Minibinder design against a Geovibrio DUF4410 domain-containing protein

A tyrosine on one of the target's helices is the landmark of this site, offering an aromatic ring beside a strand that carries both positive and negative side chains. The target is a DUF4410 domain-containing protein from Geovibrio, and the binder is a helical design of 66 residues.

Target sequence: MFKSLRGGLTALILTFFVISGCGYKIAGLEERANYTLSINSVYNMSSEPDLEREIEDVAVNFFSGRSALGDNGKSRYIADLRLRKLNFESRIVTKTGQTGTSSVTCELEIIIHDRTGKEVFTGNFSGRTVYDLTSDIGTNKRNRTDAINYVIKQSLTDFYHAFRP

Starting binder: SNNEVVRRLSDVADYILFKMWQKGIPKSKQPLVFAKMKKFLEENPDATDKDVKEYLAKLLEEVKAQ

Predicted structure:
Amino acid sequence: MFKSLRGGLTALILTFFVISGCGYKIAGLEERANYTLSINSVYNMSSEPDLEREIEDVAVNFFSGRSALGDNGKSRYIADLRLRKLNFESRIVTKTGQTGTSSVTCELEIIIHDRTGKEVFTGNFSGRTVYDLTSDIGTNKRNRTDAINYVIKQSLTDFYHAFRP
Amino acid sequence: SNNEVVRRLSDVADYILFKMWQKGIPKSKQPLVFAKMKKFLEENPDATDKDVKEYLAKLLEEVKAQ
Repeated sequence: MFKSLRGGLTALILTFFVISGCGYKIAGLEERANYTLSINSVYNMSSEPDLEREIEDVAVNFFSGRSALGDNGKSRYIADLRLRKLNFESRIVTKTGQTGTSSVTCELEIIIHDRTGKEVFTGNFSGRTVYDLTSDIGTNKRNRTDAINYVIKQSLTDFYHAFRP
Repeated sequence: SNNEVVRRLSDVADYILFKMWQKGIPKSKQPLVFAKMKKFLEENPDATDKDVKEYLAKLLEEVKAQ
């Protein structure tokens, strides 16, 4: 009984995790933010170069889609984003780098100030996913970029649920 | 066993979620994808990681067309 219940419960738990994203779709219009923020700075502390524009683009798209992105001089809040970690772990089948899998994990620190300069929120948020390694260098580069953007979006999603002013 | 199917589904869950995002699958359809992946693993206990990835790719094209 416990094994059957646990098996069903685990599948339901995975479904619930996915449904929390679906809640964004159905409740997305009702989960439109009741605030605006502007992105003041993006700081990349990871060893992966040149991510600041990608992080900003992901964040702009994320907050715009929730009616939360405001103009720098007018928004209720000001956000600073710091990518503290971006770690890759790969399983490669051969020395030649044939097919395999890589995982990526990030840590994104988000600091929110109001217009008076008071810090009203700070948090650290993680994202994690897995992507394919193939023999095609172009596909690998695109998958790596997509995976980085995906885990940043996961972190922003967790921030969005945590920051309820 | 059910434990093995559930464990294997959990092991590939991050990959499945990422591929759904990458392919633009609406979040409302994500529970259907997981249900069908679970059924696939139940019906194919010897499926390799390659088999899982190939089935998922076909499944996502079907779901996207709906």

All structures here are models, and each outcome reflects a computed assessment of the interface, with no affinity measured. Each variant is built on the parent, the best design up to that point, and compared with it.

Variant 1. S28D puts a negative charge on binder helix 2, where Ser28 has no lasting contact with the target. The variant performs on a par with the parent in silico and is not kept. The binder shifts and Asp28 rests against target Tyr24, but this contact brings no evident benefit.

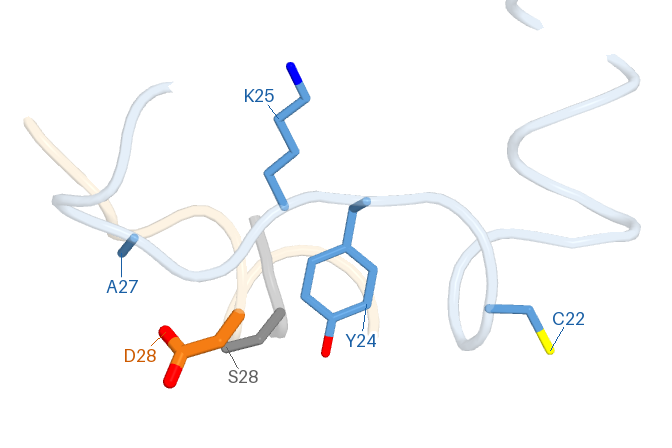
S28D near target Cys22, Tyr24, Lys25 and Ala27, with the old side chain gray, the new one orange and target residues blue. Dashes in these pictures mark polar contacts in a single prediction; the text goes by what most predictions agree on, which may be fewer bonds.

Variant 2. W21R replaces the helix 1 tryptophan that lies against target Asp146 and Tyr150. It underperforms in silico, so Trp21 stays. The binder can no longer be placed reliably. Although arginine could in principle pair with Asp146, the patch probably needs the broad, flat surface of a ring.

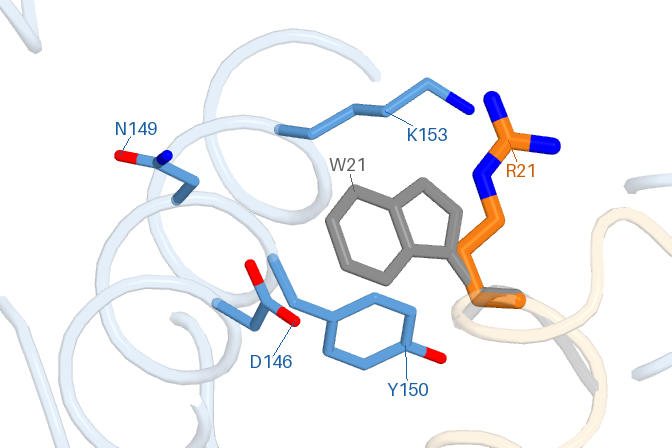
W21R, overlaid on the parent's pose, with target Asp146, Asn149, Tyr150 and Lys153.

Variant 3. F18N changes the helix 1 phenylalanine nestled among target Thr129, Tyr131, Asp146, Ala147 and Tyr150. In silico, the variant underperforms and is dropped. Its position on the target is uncertain. A small polar amide is probably a poor substitute for a nonpolar ring in this recess between strand and helix.

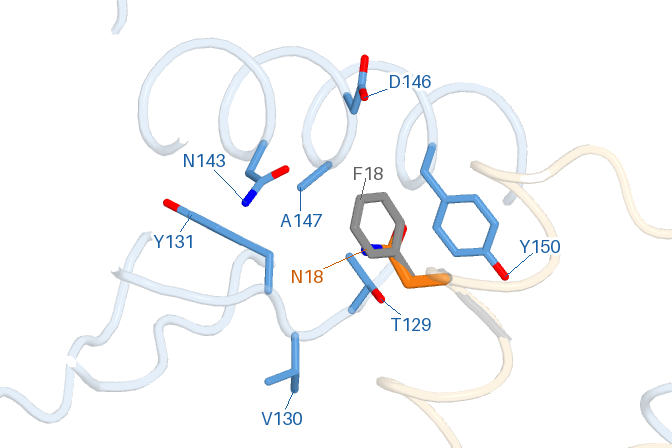
F18N, overlaid on the parent's pose, with target residues including Thr129, Tyr131, Ala147 and Tyr150.

Variant 4. N3G removes a side chain near the start of binder helix 1 that makes no persistent target contact. The result is a tie in silico, and Asn3 remains. The pose moves, but Gly3 also stays clear of the target, suggesting that this side chain matters little to the interface.

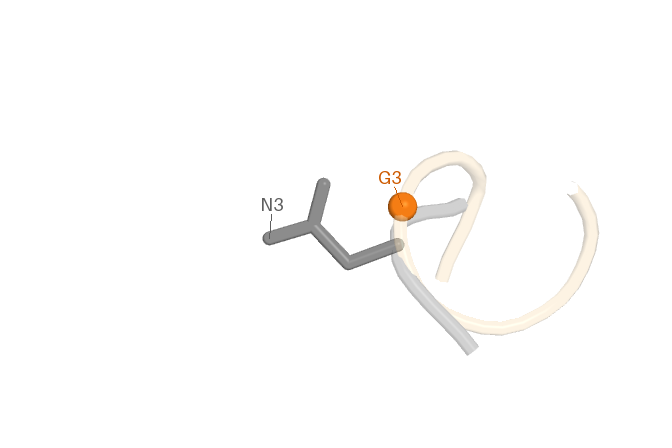
N3G, with the parent overlaid on the new pose and no target residue close enough to draw.

Variant 5. F18G strips away the binder ring that sits between the target strand at Thr129 and Tyr131 and the helix bearing Tyr150. This variant underperforms the parent in silico and is set aside. No dependable binding pose emerges. Glycine would leave the recess empty, and its flexibility may also loosen helix 1.

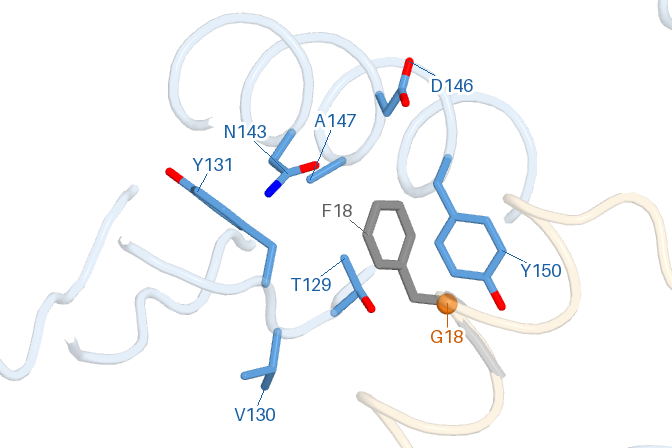
F18G, overlaid on the parent's pose, with target residues including Thr129, Tyr131, Asp146 and Tyr150.

Variant 6. F18W puts a larger aromatic group where binder Phe18 meets target Tyr131, Ala147 and their neighbours. It underperforms in silico, and the parent stands. The model cannot settle on a placement, so the new contacts are unknown. The indole may be too bulky for a space that accommodates a phenyl ring.

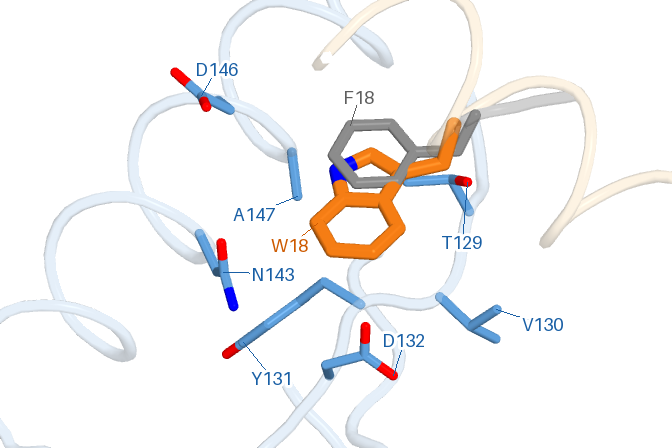
F18W with target residues including Thr129, Tyr131, Asp146 and Ala147.

Variant 7. Q30E and K53R are made together. Binder Gln30, on helix 2, has no steady partner on the target, while Lys53, on helix 3, forms a salt bridge with target Asp132. The pair outperforms the parent in silico, and both changes carry forward. In a shifted pose, binder Glu30 remains free of the target and Arg53 leans on target Thr101 instead of pairing with Asp132. Neither change can be credited individually from this comparison.

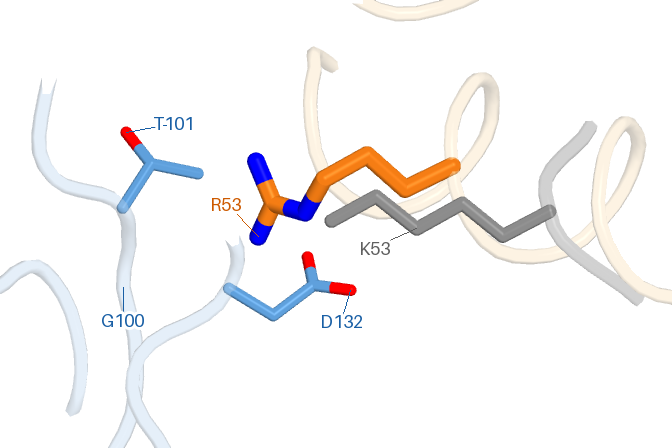
K53R with target Gly100, Thr101 and Asp132.

Variant 8. Y15M replaces a helix 1 tyrosine that, in the current parent, touches target Val130 and Asp132 and hydrogen-bonds to the latter. The variant outperforms in silico and becomes the parent. The binder moves, and Met15 lies against Asp132 without the hydrogen bond. A flexible side chain may let the helix settle more comfortably along the strand, though the contacts alone do not explain the gain.

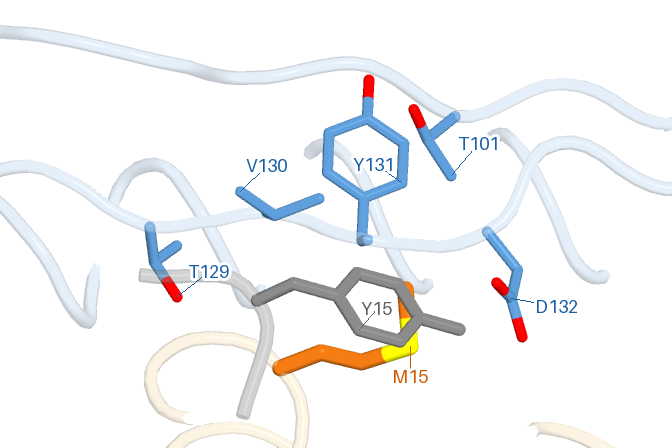
Y15M with target Thr101, Thr129, Val130, Tyr131 and Asp132.

Variant 9. D14E lengthens the helix 1 acid that forms a salt bridge with target Arg128 and a backbone hydrogen bond with Thr129. In silico it is level with the parent, which keeps Asp14. Glu14 preserves both interactions and also presses against Arg128 and Val130. Target Asp132 gains contact with binder Arg53 but loses it with Met15. Either acid appears able to supply the charge pairing.

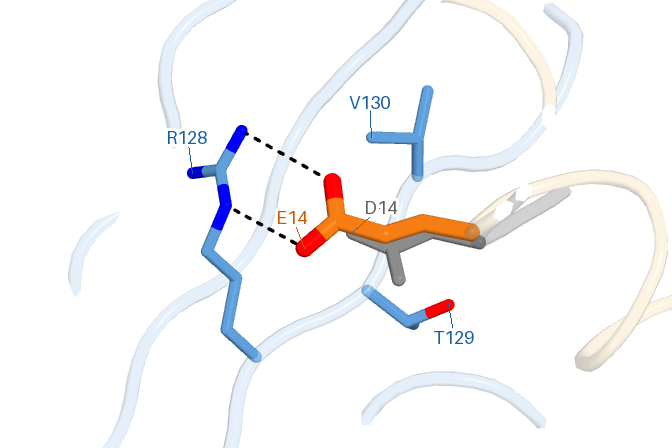
D14E with target Arg128, Thr129 and Val130.

Variant 10. F18L substitutes a branched aliphatic side chain for the binder ring held among target Thr129, Tyr131, Asp146, Ala147 and Tyr150. The variant underperforms by a wide margin in silico and is discarded. It has no reliable docked position. Greasiness alone seems insufficient, perhaps because leucine lacks the reach and flat face of phenylalanine.

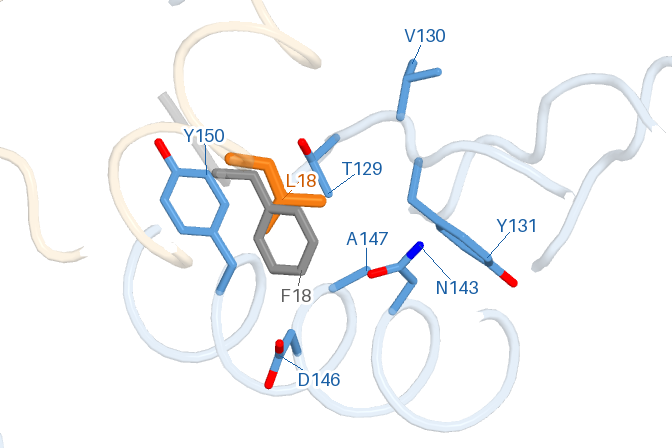
F18L with target residues including Thr129, Tyr131, Ala147 and Tyr150.

Variant 11. K27R exchanges one positive side chain for another on binder helix 2, where Lys27 does not regularly touch the target. The two designs are comparable in silico, so Lys27 is retained. Despite a shift in pose, Arg27 finds no steady partner either, which fits a position outside the interface.

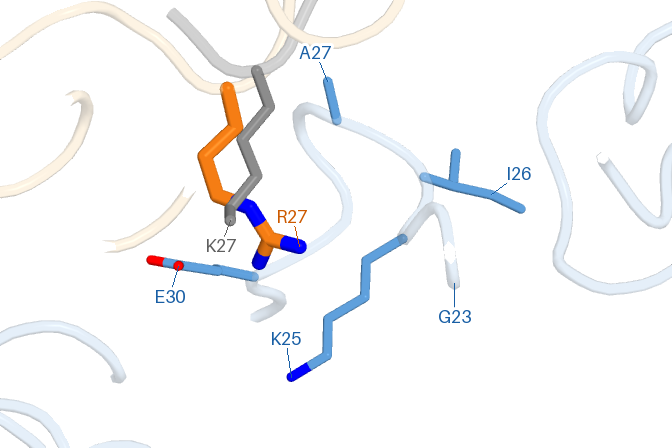
K27R with target Gly23, Lys25, Ile26, Ala27 and Glu30.

Variant 12. F18W is made again, now on the parent carrying Y15M, Q30E and K53R, whose Phe18 still occupies the recess by target Tyr131 and Tyr150. It underperforms heavily in silico and is not adopted. Placement is again uncertain. The intervening changes do not appear to have made room for a larger ring.

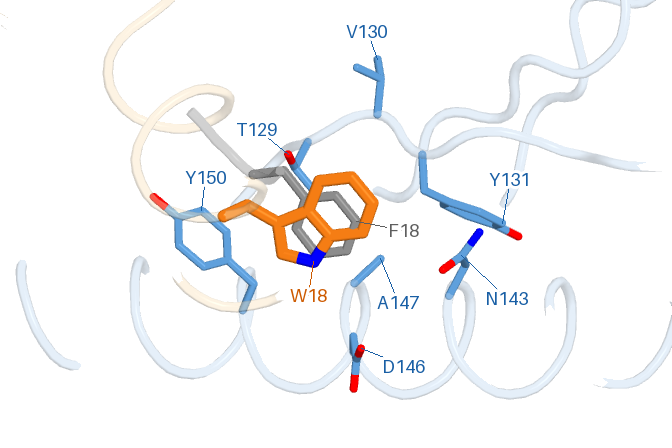
F18W with target residues including Thr129, Tyr131, Asn143 and Tyr150.

Variant 13. D14N and F18Y alter helix 1 together. Binder Asp14 engages target Arg128 and Thr129, and Phe18 fills the adjacent recess. In silico, the combination greatly underperforms, and neither change is kept. The model gives no trustworthy pose. Asparagine removes the charge needed for the salt bridge, while tyrosine adds a hydroxyl that may be hard to bury. Either or both could be responsible.

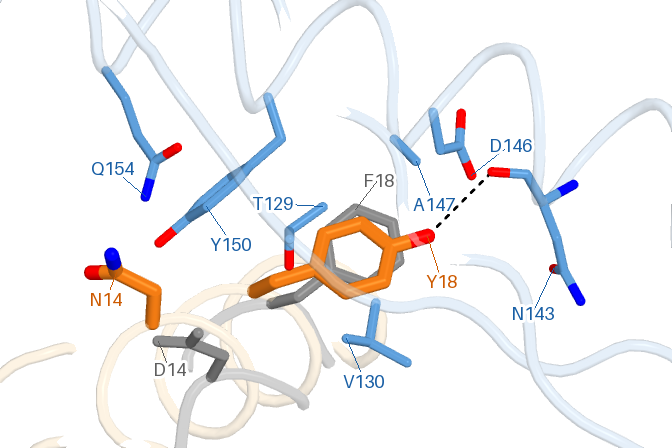
D14N and F18Y with target residues including Thr129, Val130, Asp146 and Tyr150.

Variant 14. N2D adds a negative charge at the start of binder helix 1, where Asn2 has no sustained target contact. The variant matches the parent in silico and is not carried forward. Asp2 likewise stays out of the interface. An acid often suits the first turn of a helix, but no advantage shows here.

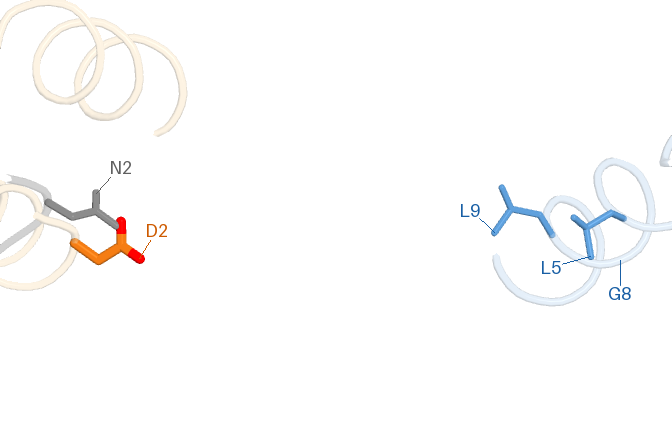
N2D with target Leu5, Gly8 and Leu9.

Variant 15. V12L changes binder Val12, a helix 1 residue with no consistent target contact. It outperforms in silico, making this variant the new parent. The pose shifts, yet binder Leu12 has no consistent contact either, so contacts do not account for the result. Leucine favors helices more than valine does and may steady the binder itself.

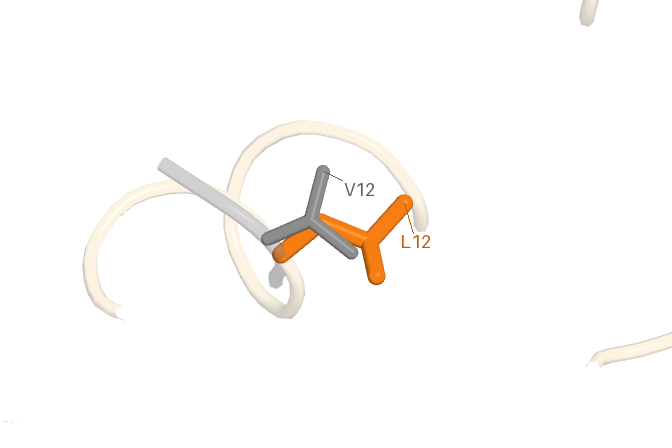
V12L, with no target residue close enough to draw.

Variant 16. R53K restores lysine on binder helix 3, where Arg53 by now forms a salt bridge with target Asp132. The variant holds even in silico, and Arg53 stays. Lys53 keeps the salt bridge and lies against Asp132, while the pose shifts and binder Asp14 gains contact with target Val130. Either positive side chain seems adequate in this parent, which cautions against attributing the gain in variant 7 to arginine.

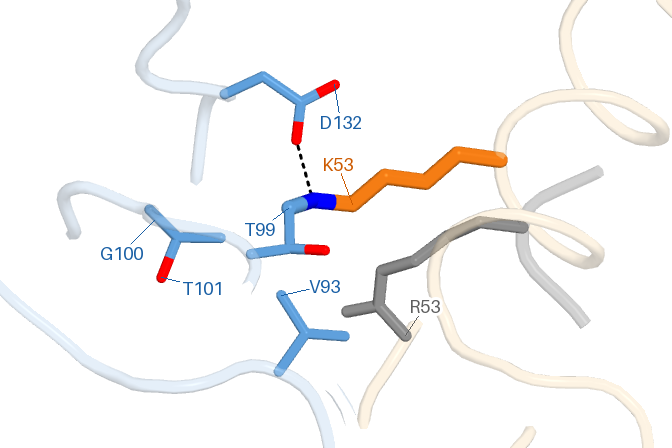
R53K with target Val93, Thr99, Gly100, Thr101 and Asp132.

Variant 17. W21Y puts a smaller aromatic residue where binder Trp21 covers target Asp146 and Tyr150. Little separates the variant from the parent in silico, so tryptophan remains. Tyr21 meets the same target residues in a shifted pose. Together with W21R, this suggests that the patch favors a ring but is tolerant of its size.

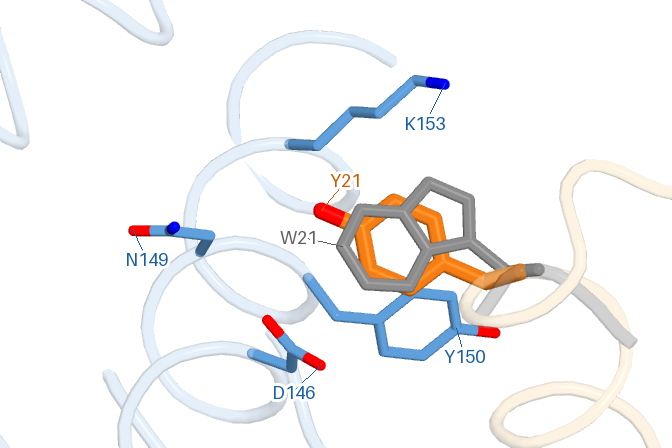
W21Y with target Asp146, Asn149, Tyr150 and Lys153.

Variant 18. R8A shortens a positive side chain on binder helix 1 that has no stable contact with the target. The variant outperforms the parent in silico and is kept. The binder repositions, and Ala8 touches target Met1. Binder Leu9 now meets target Leu12, and binder Asp11 forms a salt bridge with target Arg128 while contacting Val130. Removing bulk and positive charge may let this end of the helix approach more closely.

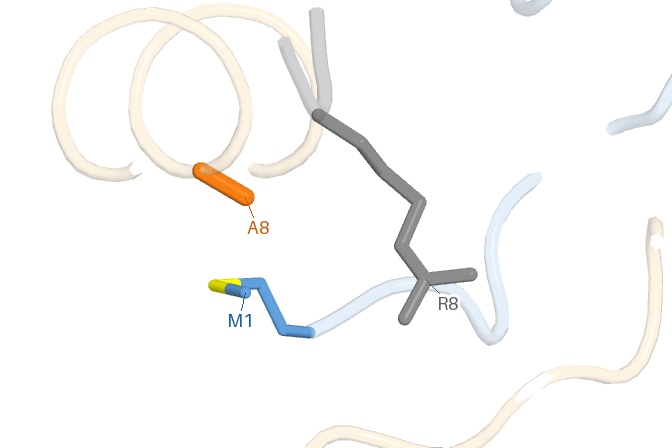
R8A with target Met1, the parent being overlaid on the new pose.

The best design overall is variant 18, which carries R8A, V12L, Y15M, Q30E and K53R. It far outperforms the starting binder in silico, and its interface is predicted with confidence.

Final binder: SNNEVVRALSDLADMILFKMWQKGIPKSKEPLVFAKMKKFLEENPDATDKDVREYLAKLLEEVKAQ

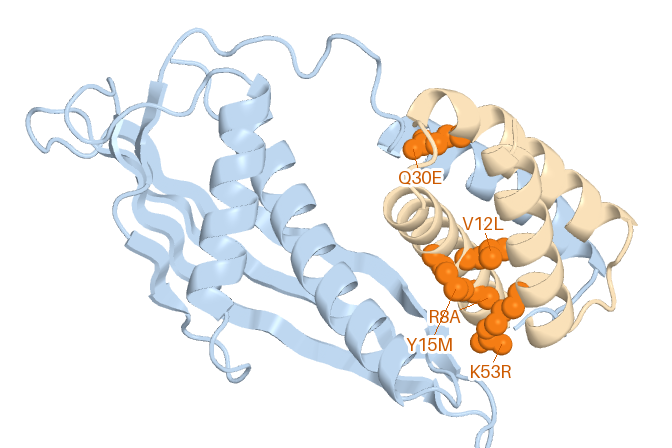
The final complex, with the target pale blue, the binder pale orange and side chains that differ from the start as orange spheres.

The predictions favor a binder whose helix 1 lies along the target strand from Arg128 to Asp132 and presents rings to the helix bearing Tyr150. Binder position 18 appears the most demanding, with phenylalanine preferred over glycine, asparagine, leucine and tryptophan. Position 21 accepts tryptophan or tyrosine, and neighbouring Gln22 hydrogen-bonds to target Asn143 and Asp146.

Along the strand, the models favor complementary charges. Target Arg128 pairs with binder Asp11 and with either acid at position 14. Target Asp132 pairs with binder Lys19 and with lysine or arginine at position 53. Methionine is preferred to tyrosine at binder position 15 and ends up against target Val130.

The final model also has a nonpolar contact area near the target's N-terminus. Binder Ala8 touches target Met1, binder Leu9, Leu12 and Val52 meet target Phe2, and binder Leu9, Ala13, Phe34 and Met37 gather around target Phe16. Most of these binder positions are untested, but the predictions favor alanine over arginine at 8 and leucine over valine at 12.

The changes to avoid, on these predictions, are replacing binder Phe18, putting arginine at position 21, and combining a neutral position 14 with tyrosine at 18.